# Substitutions in a minibinder against an ASCH domain protein

The target was an ASCH domain-containing protein from Sphingomonadales, and the sequence used may represent just one domain of it.

Target sequence: MADRLLAFVLGGSKRATCWSVADGQQTQLGKKMVVLDGFGKPRAVVETVELEQRRFCDVDWQFALDEGEGDRALEDWRRGHQNYFARNGGFDPEMMLWCERFRLVEVIGD

Starting binder, 79 residues: GFNDPDKIKSAKLRFEERDGEPVVVIRLTSDEETEDYVYPASEFLKFLASKGPAMFDRLEDGSLEIPYNPRIILEFINR

Co-folded model of the target and the binder:
């Protein structure tokens, strides 16, 4: 699971992420964070380049594409995320999400 | 042990290899105590993946920190 996230980031297809505002602000513009492999080793450094709040129902297709999770349409993104939020704290189509875009700034070797 | 997330001042993670096995050491600190919990790294990372993106702060001492409040760490420990 962690190796798939890492591969999407390293390949450039995943450059966005989101989470419930209820879970708190996890980053800020310019903050660098690490992505781990399946053994817990840092393999990528990413930097937050956009951060905004949007309602779930206001997330657009370009953001869903940038999340890079293989969705073929906005409705696929919505269905998957609705199921995710319903299992993790509750779902409301007007719930507020932190929506982040990030860029890959470093690849870490052994 | 720790059961009140509001009392946790720090939740630091260190990924190590012990006897050839990848582990995570979770260090919880309150005003009164510090306690280490050790789990297989794959088990912890699988749990985090079910909760959302797994991007981490890298601290100057080489440890990692989750930007969430420590409630998710306690959920894993007490599962």
């Amino acid at each position: 699971m962690a190796d798939r996230l890492l591969a999407f980031v390293l390949g450039g297809s995943k450059r966005a992420t989101c989470w419930s505002v209820a879970d708190g602000q996890q980053t800020q513009l310019g903050k660098k964070m690490v992505v781990l492999d399946g053994f817990g080793k840092p393999r990528a450094v990413v930097e937050t380049v956009e951060l905004e709040q949007r309602r779930f129902c206001d997330v657009d297709w370009q953001f869903a594409l940038d999340e890079g999770e293989g969705d073929r349409a906005l409705e696929d993104w919505r269905r998957g995320h609705q199921n995710y939020f319903a299992r993790n704290g509750g779902f409301d189509p007007e719930m507020m999400l932190w929506c982040e875009r990030f860029r890959l700034v470093e690849v870490i070797g052994d | 042990g720790f059961n009140d997330p509001d009392k946790i001042k720090s939740a630091k993670l260190r990924f190590e290899e012990r006897d050839g096995e990848p582990v995570v050491v979770i260090r919880l600190t309150s005003d009164e105590e510090t306690e280490d919990y050790v789990y297989p790294a794959s088990e912890f990372l699988k749990f985090l993946a079910s909760k959302g993106p797994a991007m981490f702060d890298r601290l100057e001492d080489g440890s990692l920190e989750i930007p969430y409040n420590p409630r998710i760490i306690l959920e894993f420990i007490n599962r």

The site on the target centred on a strand carrying Met33, Val34, Val35 and Leu36, followed by a loop through Phe39 and Gly40. The N-terminal helix and neighbouring strands completed the surface. All structures were computer models, and the effects on binding were predicted from those models rather than measured.

## Around the target's central strand

The first mutant, Phe15Val, was predicted to impair binding. Phe15, on the binder's first strand, had rested against target Leu36 and Gly40. Valine may be too short to span that gap, although the mutant could not be placed reliably on the target. Phenylalanine stayed.

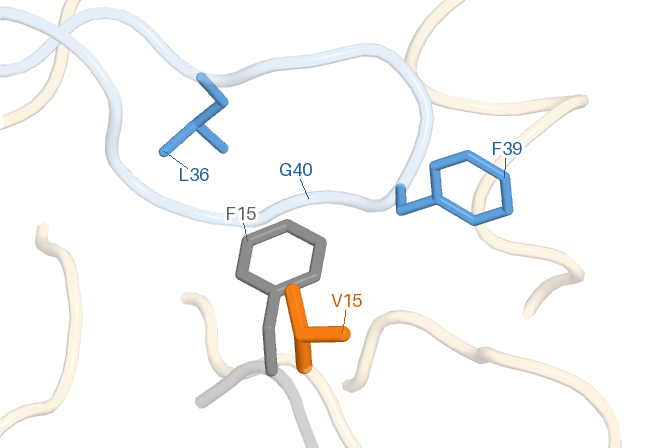
Phe15Val near target Leu36, Phe39 and Gly40, with the old side chain gray, the new one orange and target residues blue. The close-ups each come from a single predicted structure, whose polar contacts are dashed; the description keeps to bonds found in a majority of the models.

Ala54Phe, in a binder loop, was expected to help. Alanine had only grazed the target, whereas the ring settled among target Leu5, Lys14, Thr17, Val35 and Phe102, apparently filling a largely hydrophobic pocket. Binder Met55 also gained contact with target Val46. This became the best design so far.

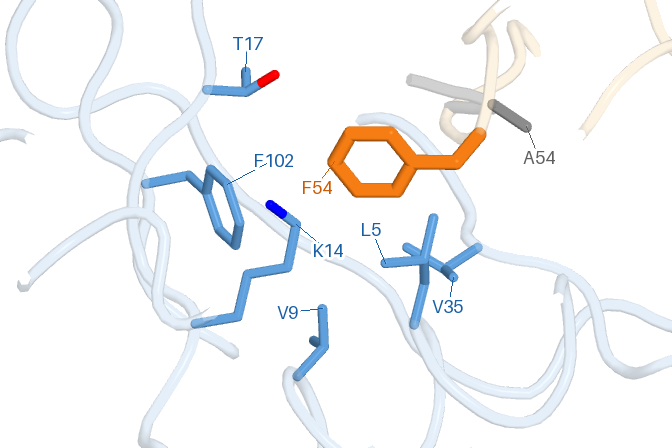
Ala54Phe with target Leu5, Val9, Lys14, Thr17, Val35 and Phe102.

On the binder's fifth strand, Leu64Tyr was predicted to be advantageous and was carried forward. Leucine had met target Leu36 alone, while tyrosine reached Val34 as well, probably covering more of the strand's nonpolar face.

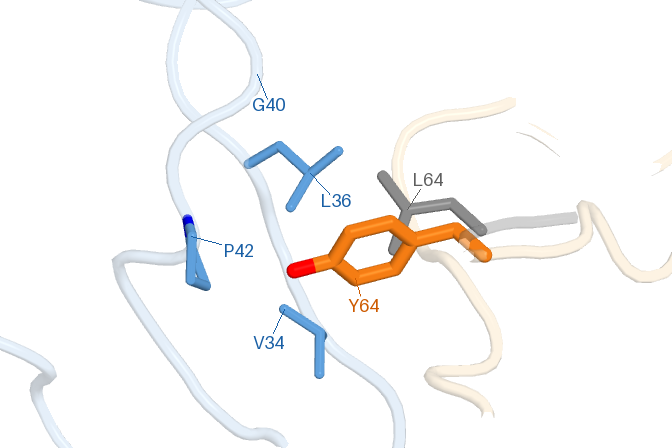
Leu64Tyr with target Val34, Leu36, Gly40 and Pro42.

Phe56Gln with Tyr64Arg was predicted to be severely damaging and was dropped. Binder Phe56, on the fourth strand, had paired its backbone with target Val34 and, like Tyr64, leaned on target Leu36. Polar replacements plausibly suited this greasy patch poorly, but the modelled pose was uncertain and neither substitution could be blamed alone.

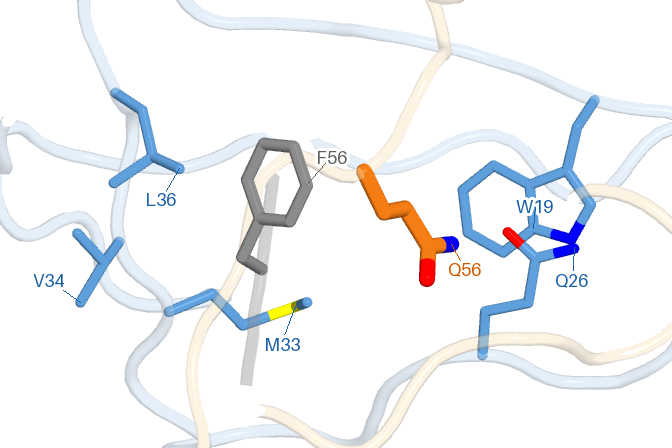
Phe56Gln, laid onto the earlier design's pose, with target Trp19, Gln26, Met33, Val34 and Leu36.

## The binder's first helix and the following loop

Leu45Met and Lys46Asp, both in the first helix, were together predicted to improve binding, and both were kept. Leucine had touched target Gly38 and Phe39; the flexible methionine retained Gly38 and reached Ala2, Leu36 and Gly40. Binder Asp46 hydrogen-bonded to the backbone of target Met1, where lysine had found no lasting partner. Binder Ala41 and Ser42 now lay against target Phe39.

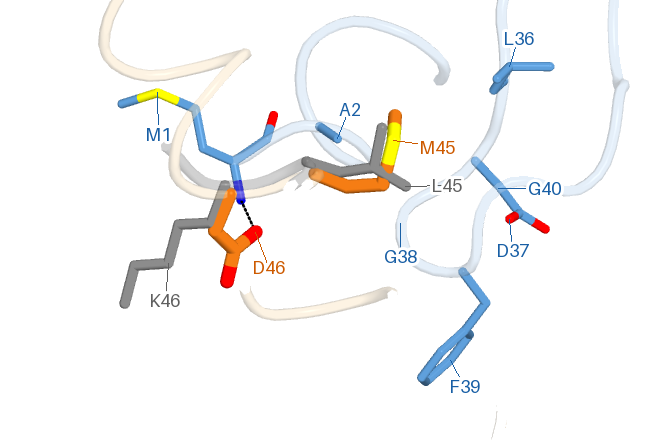
Leu45Met and Lys46Asp with target Met1, Ala2 and Leu36 through Gly40.

The mutant combining Ser42Asp and Met55Leu was predicted to be tolerated, without benefit, and was not adopted. Aspartate touched target Phe39 as serine had. Leucine kept target Met33 but lost Val46 and Phe102, while binder Asp57 picked up target Met33 and binder Asp46 lost its hydrogen bond.

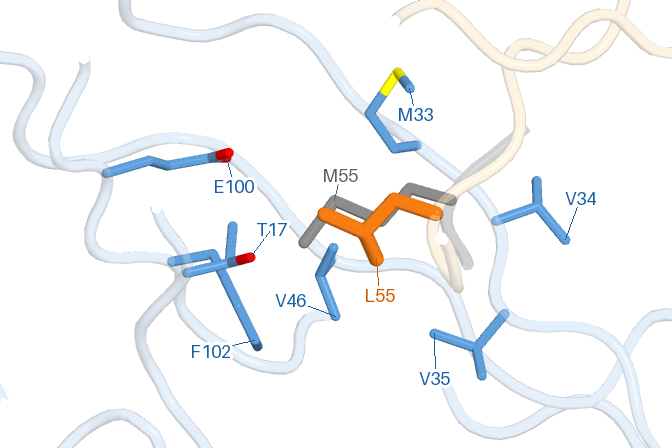
Met55Leu with target Thr17, Met33, Val34, Val35, Val46, Glu100 and Phe102.

Asp46Asn was predicted to be harmless, leaving the best design so far unchanged. The amide merely brushed target Met1 and Ala2, without the hydrogen bond. That bond therefore seemed to be worth little, which hinted that Met45 mattered more in the earlier pair.

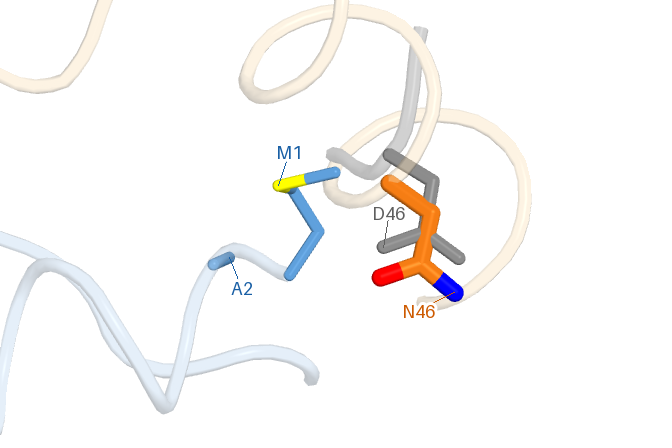
Asp46Asn with target Met1 and Ala2.

## The pocket and the binder's fourth strand

Phe54His with Asp57Thr was expected to hurt and was set aside. Histidine made no consistent contact in the pocket, and threonine gave up the salt bridge from binder Asp57 to target Lys31. Binder Arg58 also lost its contact with target Val34. Either substitution could have caused the decline.

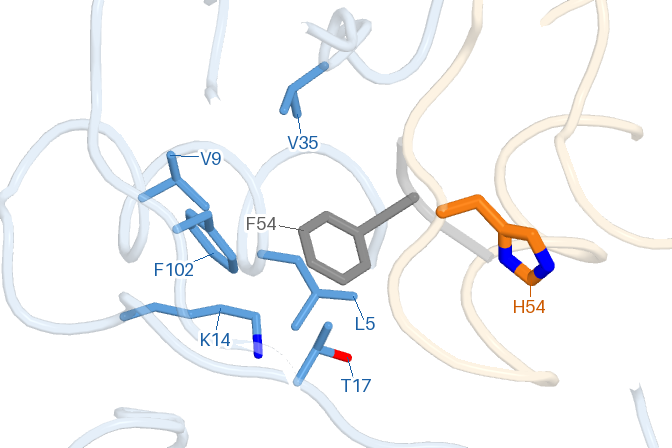
Phe54His with target Leu5, Val9, Lys14, Thr17, Val35 and Phe102.

For Phe54Ala with Tyr68Phe, the predicted effect was harmful, so neither was kept. Alanine vacated the pocket, and binder Met45 lost target Leu36 and Gly40. Loop residue 68 stayed with target Gln26, now through a backbone hydrogen bond. Reversing the earlier gain at position 54 was the likelier cause.

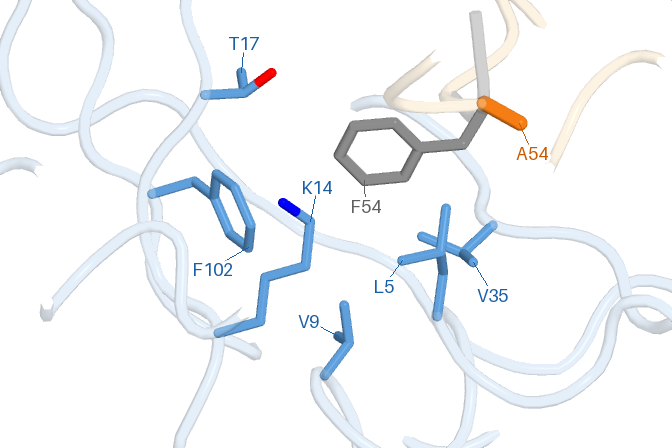
Phe54Ala with target Leu5, Val9, Lys14, Thr17, Val35 and Phe102.

Asp57Trp and Arg58Leu, neighbours on the fourth strand, were jointly predicted to impair binding and were discarded. Tryptophan lay against target Lys31 and Met33 but could not form the salt bridge. Leucine scarcely reached target Val34, where arginine had contacted both Val34 and Pro42. The added hydrophobic surface apparently did not repay these losses.

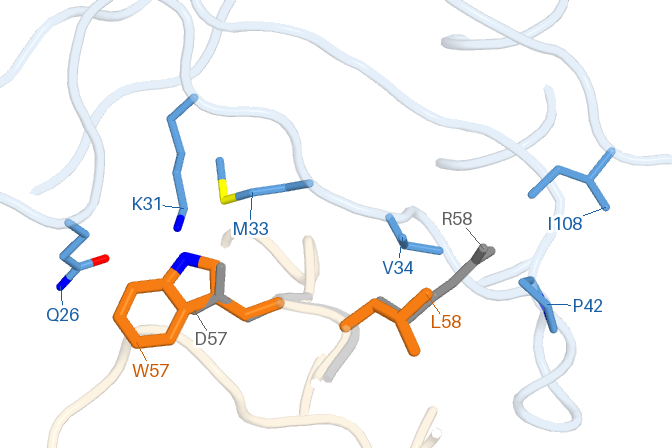
Asp57Trp and Arg58Leu with target Gln26, Lys31, Met33, Val34, Pro42 and Ile108.

Met55Leu alone was predicted to be neutral, and methionine remained. Leucine again held target Met33 without reaching Val46 or Phe102, and binder Asp57 again gained target Met33. Methionine's longer reach seemed dispensable, and the matching outcome suggested that Ser42Asp had also done little.

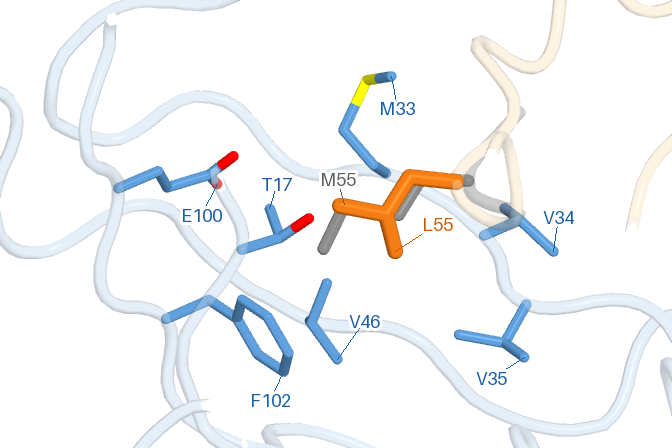
Met55Leu with target Thr17, Met33, Val34, Val35, Val46, Glu100 and Phe102.

## The edges of the site

Phe15Asn with Lys51Tyr was predicted to be damaging and was not retained. Asparagine hydrogen-bonded to the backbone of target Gly40 but lost Leu36. In the first helix, tyrosine preserved the backbone hydrogen bond to target Tyr84 and added contact with Asn88. As with valine, losing the ring at position 15 may have been costly, though several other contacts shifted too.

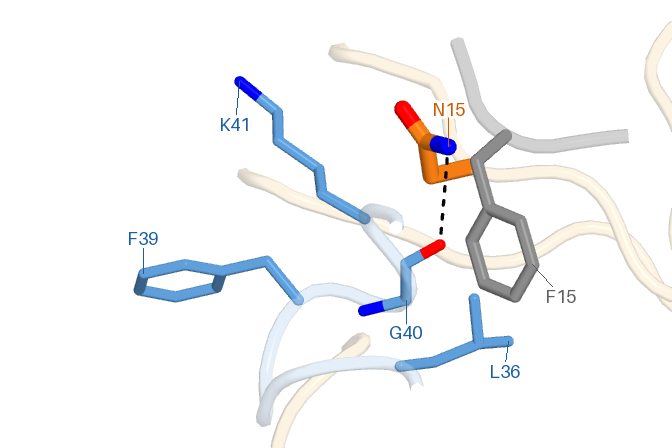
Phe15Asn with target Leu36, Phe39, Gly40 and Lys41.

Arg58Lys with Pro67Arg was predicted to be helpful, giving a new best design so far. In the binder loop, proline had touched target Gln26 and Met33; arginine kept Gln26 and formed a salt bridge with Glu100. Binder Tyr68 gained target Trp19, while binder Lys58 hardly met the target. The new charge pair was a plausible explanation, but it was not tested alone.

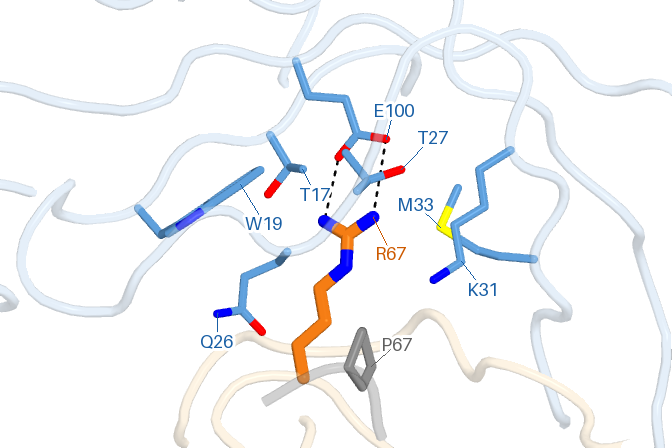
Pro67Arg with target Thr17, Trp19, Gln26, Thr27, Lys31, Met33 and Glu100.

## Beside the target's N-terminal helix

Phe54His on its own was expected to hurt badly and was rejected. Histidine retained target Leu5 but lost Lys14, Thr17, Val35 and Phe102. A smaller, polar ring appeared to be a poor match for this pocket.

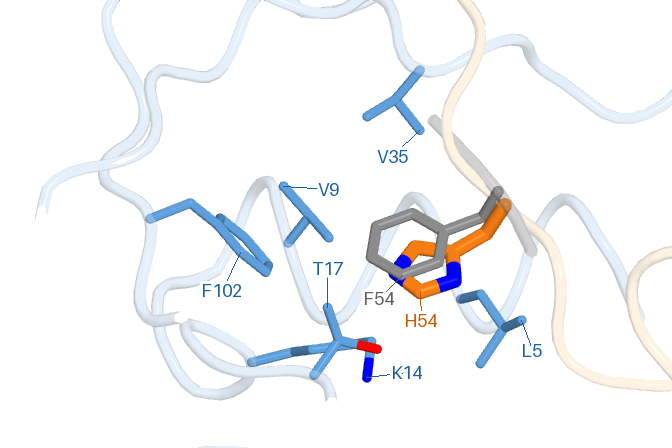
Phe54His with target Leu5, Val9, Lys14, Thr17, Val35 and Phe102.

Phe54Met was predicted to be harmful, though less so than histidine. Methionine touched target Leu5, Val9 and Lys14 but missed Thr17, Val35 and Phe102. Hydrophobicity alone seemed insufficient without the broad, flat ring, so phenylalanine stayed.

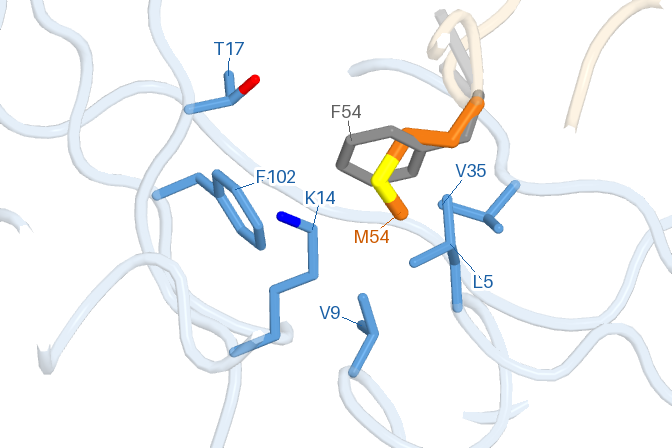
Phe54Met with target Leu5, Val9, Lys14, Thr17, Val35 and Phe102.

In the binder's first helix, Ala49Phe was predicted to impair binding and was left out. Alanine had sat against target Met1 and Ala2. Phenylalanine traded Met1 for Leu5, and binder Met45 lost target Ala2, suggesting that the ring crowded an already close fit.

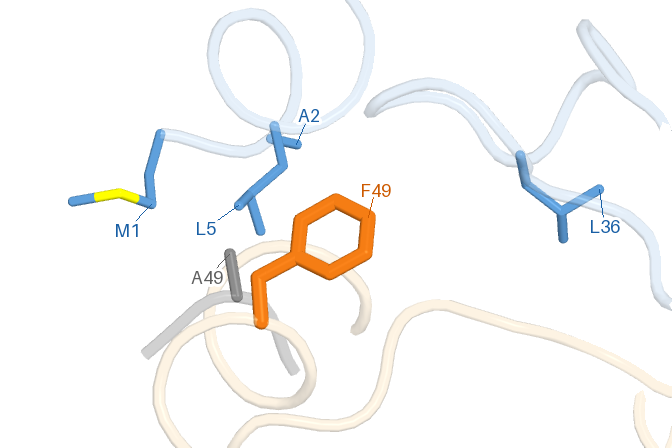
Ala49Phe with target Met1, Ala2, Leu5 and Leu36.

## The overall interface

The best design overall carried Leu45Met, Lys46Asp, Ala54Phe, Arg58Lys, Leu64Tyr and Pro67Arg. It was predicted to bind far better than the starting binder, with a confidently modelled interface.

Final binder: GFNDPDKIKSAKLRFEERDGEPVVVIRLTSDEETEDYVYPASEFMDFLASKGPFMFDKLEDGSYEIRYNPRIILEFINR

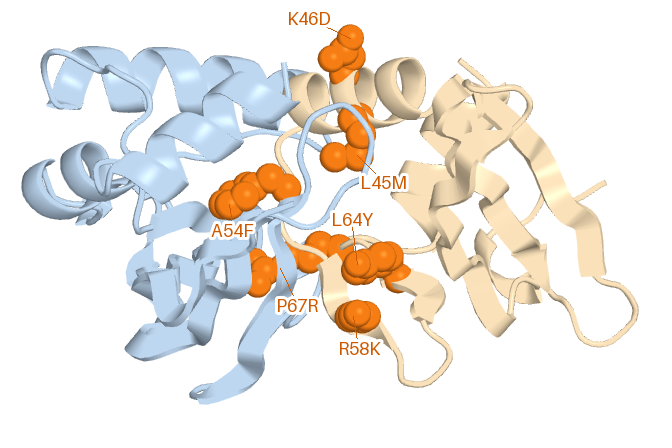
The final complex, with the target pale blue, the binder pale orange and side chains that differ from the start as orange spheres.

## What this target wants from a binder

The predictions favored a large, nonpolar ring at binder position 54, in the pocket between target Leu5, Val35 and Phe102; alanine, histidine and methionine all fell short. They also favored aromatic cover over target Val34 and Leu36, supplied by binder Phe15, Phe56 and Tyr64, with the Phe56 backbone paired to the target strand. Along the binder's first helix, they favored a small residue at 49 and probably methionine at 45, while positions 42, 46 and the nearby loop residue 55 accepted the alternatives tried.

At the rim, the favored designs matched charges, with binder Asp57 facing target Lys31 and binder Arg67 facing target Glu100, although neither pairing was isolated. The predictions argued against shrinking the central aromatics or making them polar, giving up the Lys31 salt bridge, and adding bulk where the helix already sat close to the target.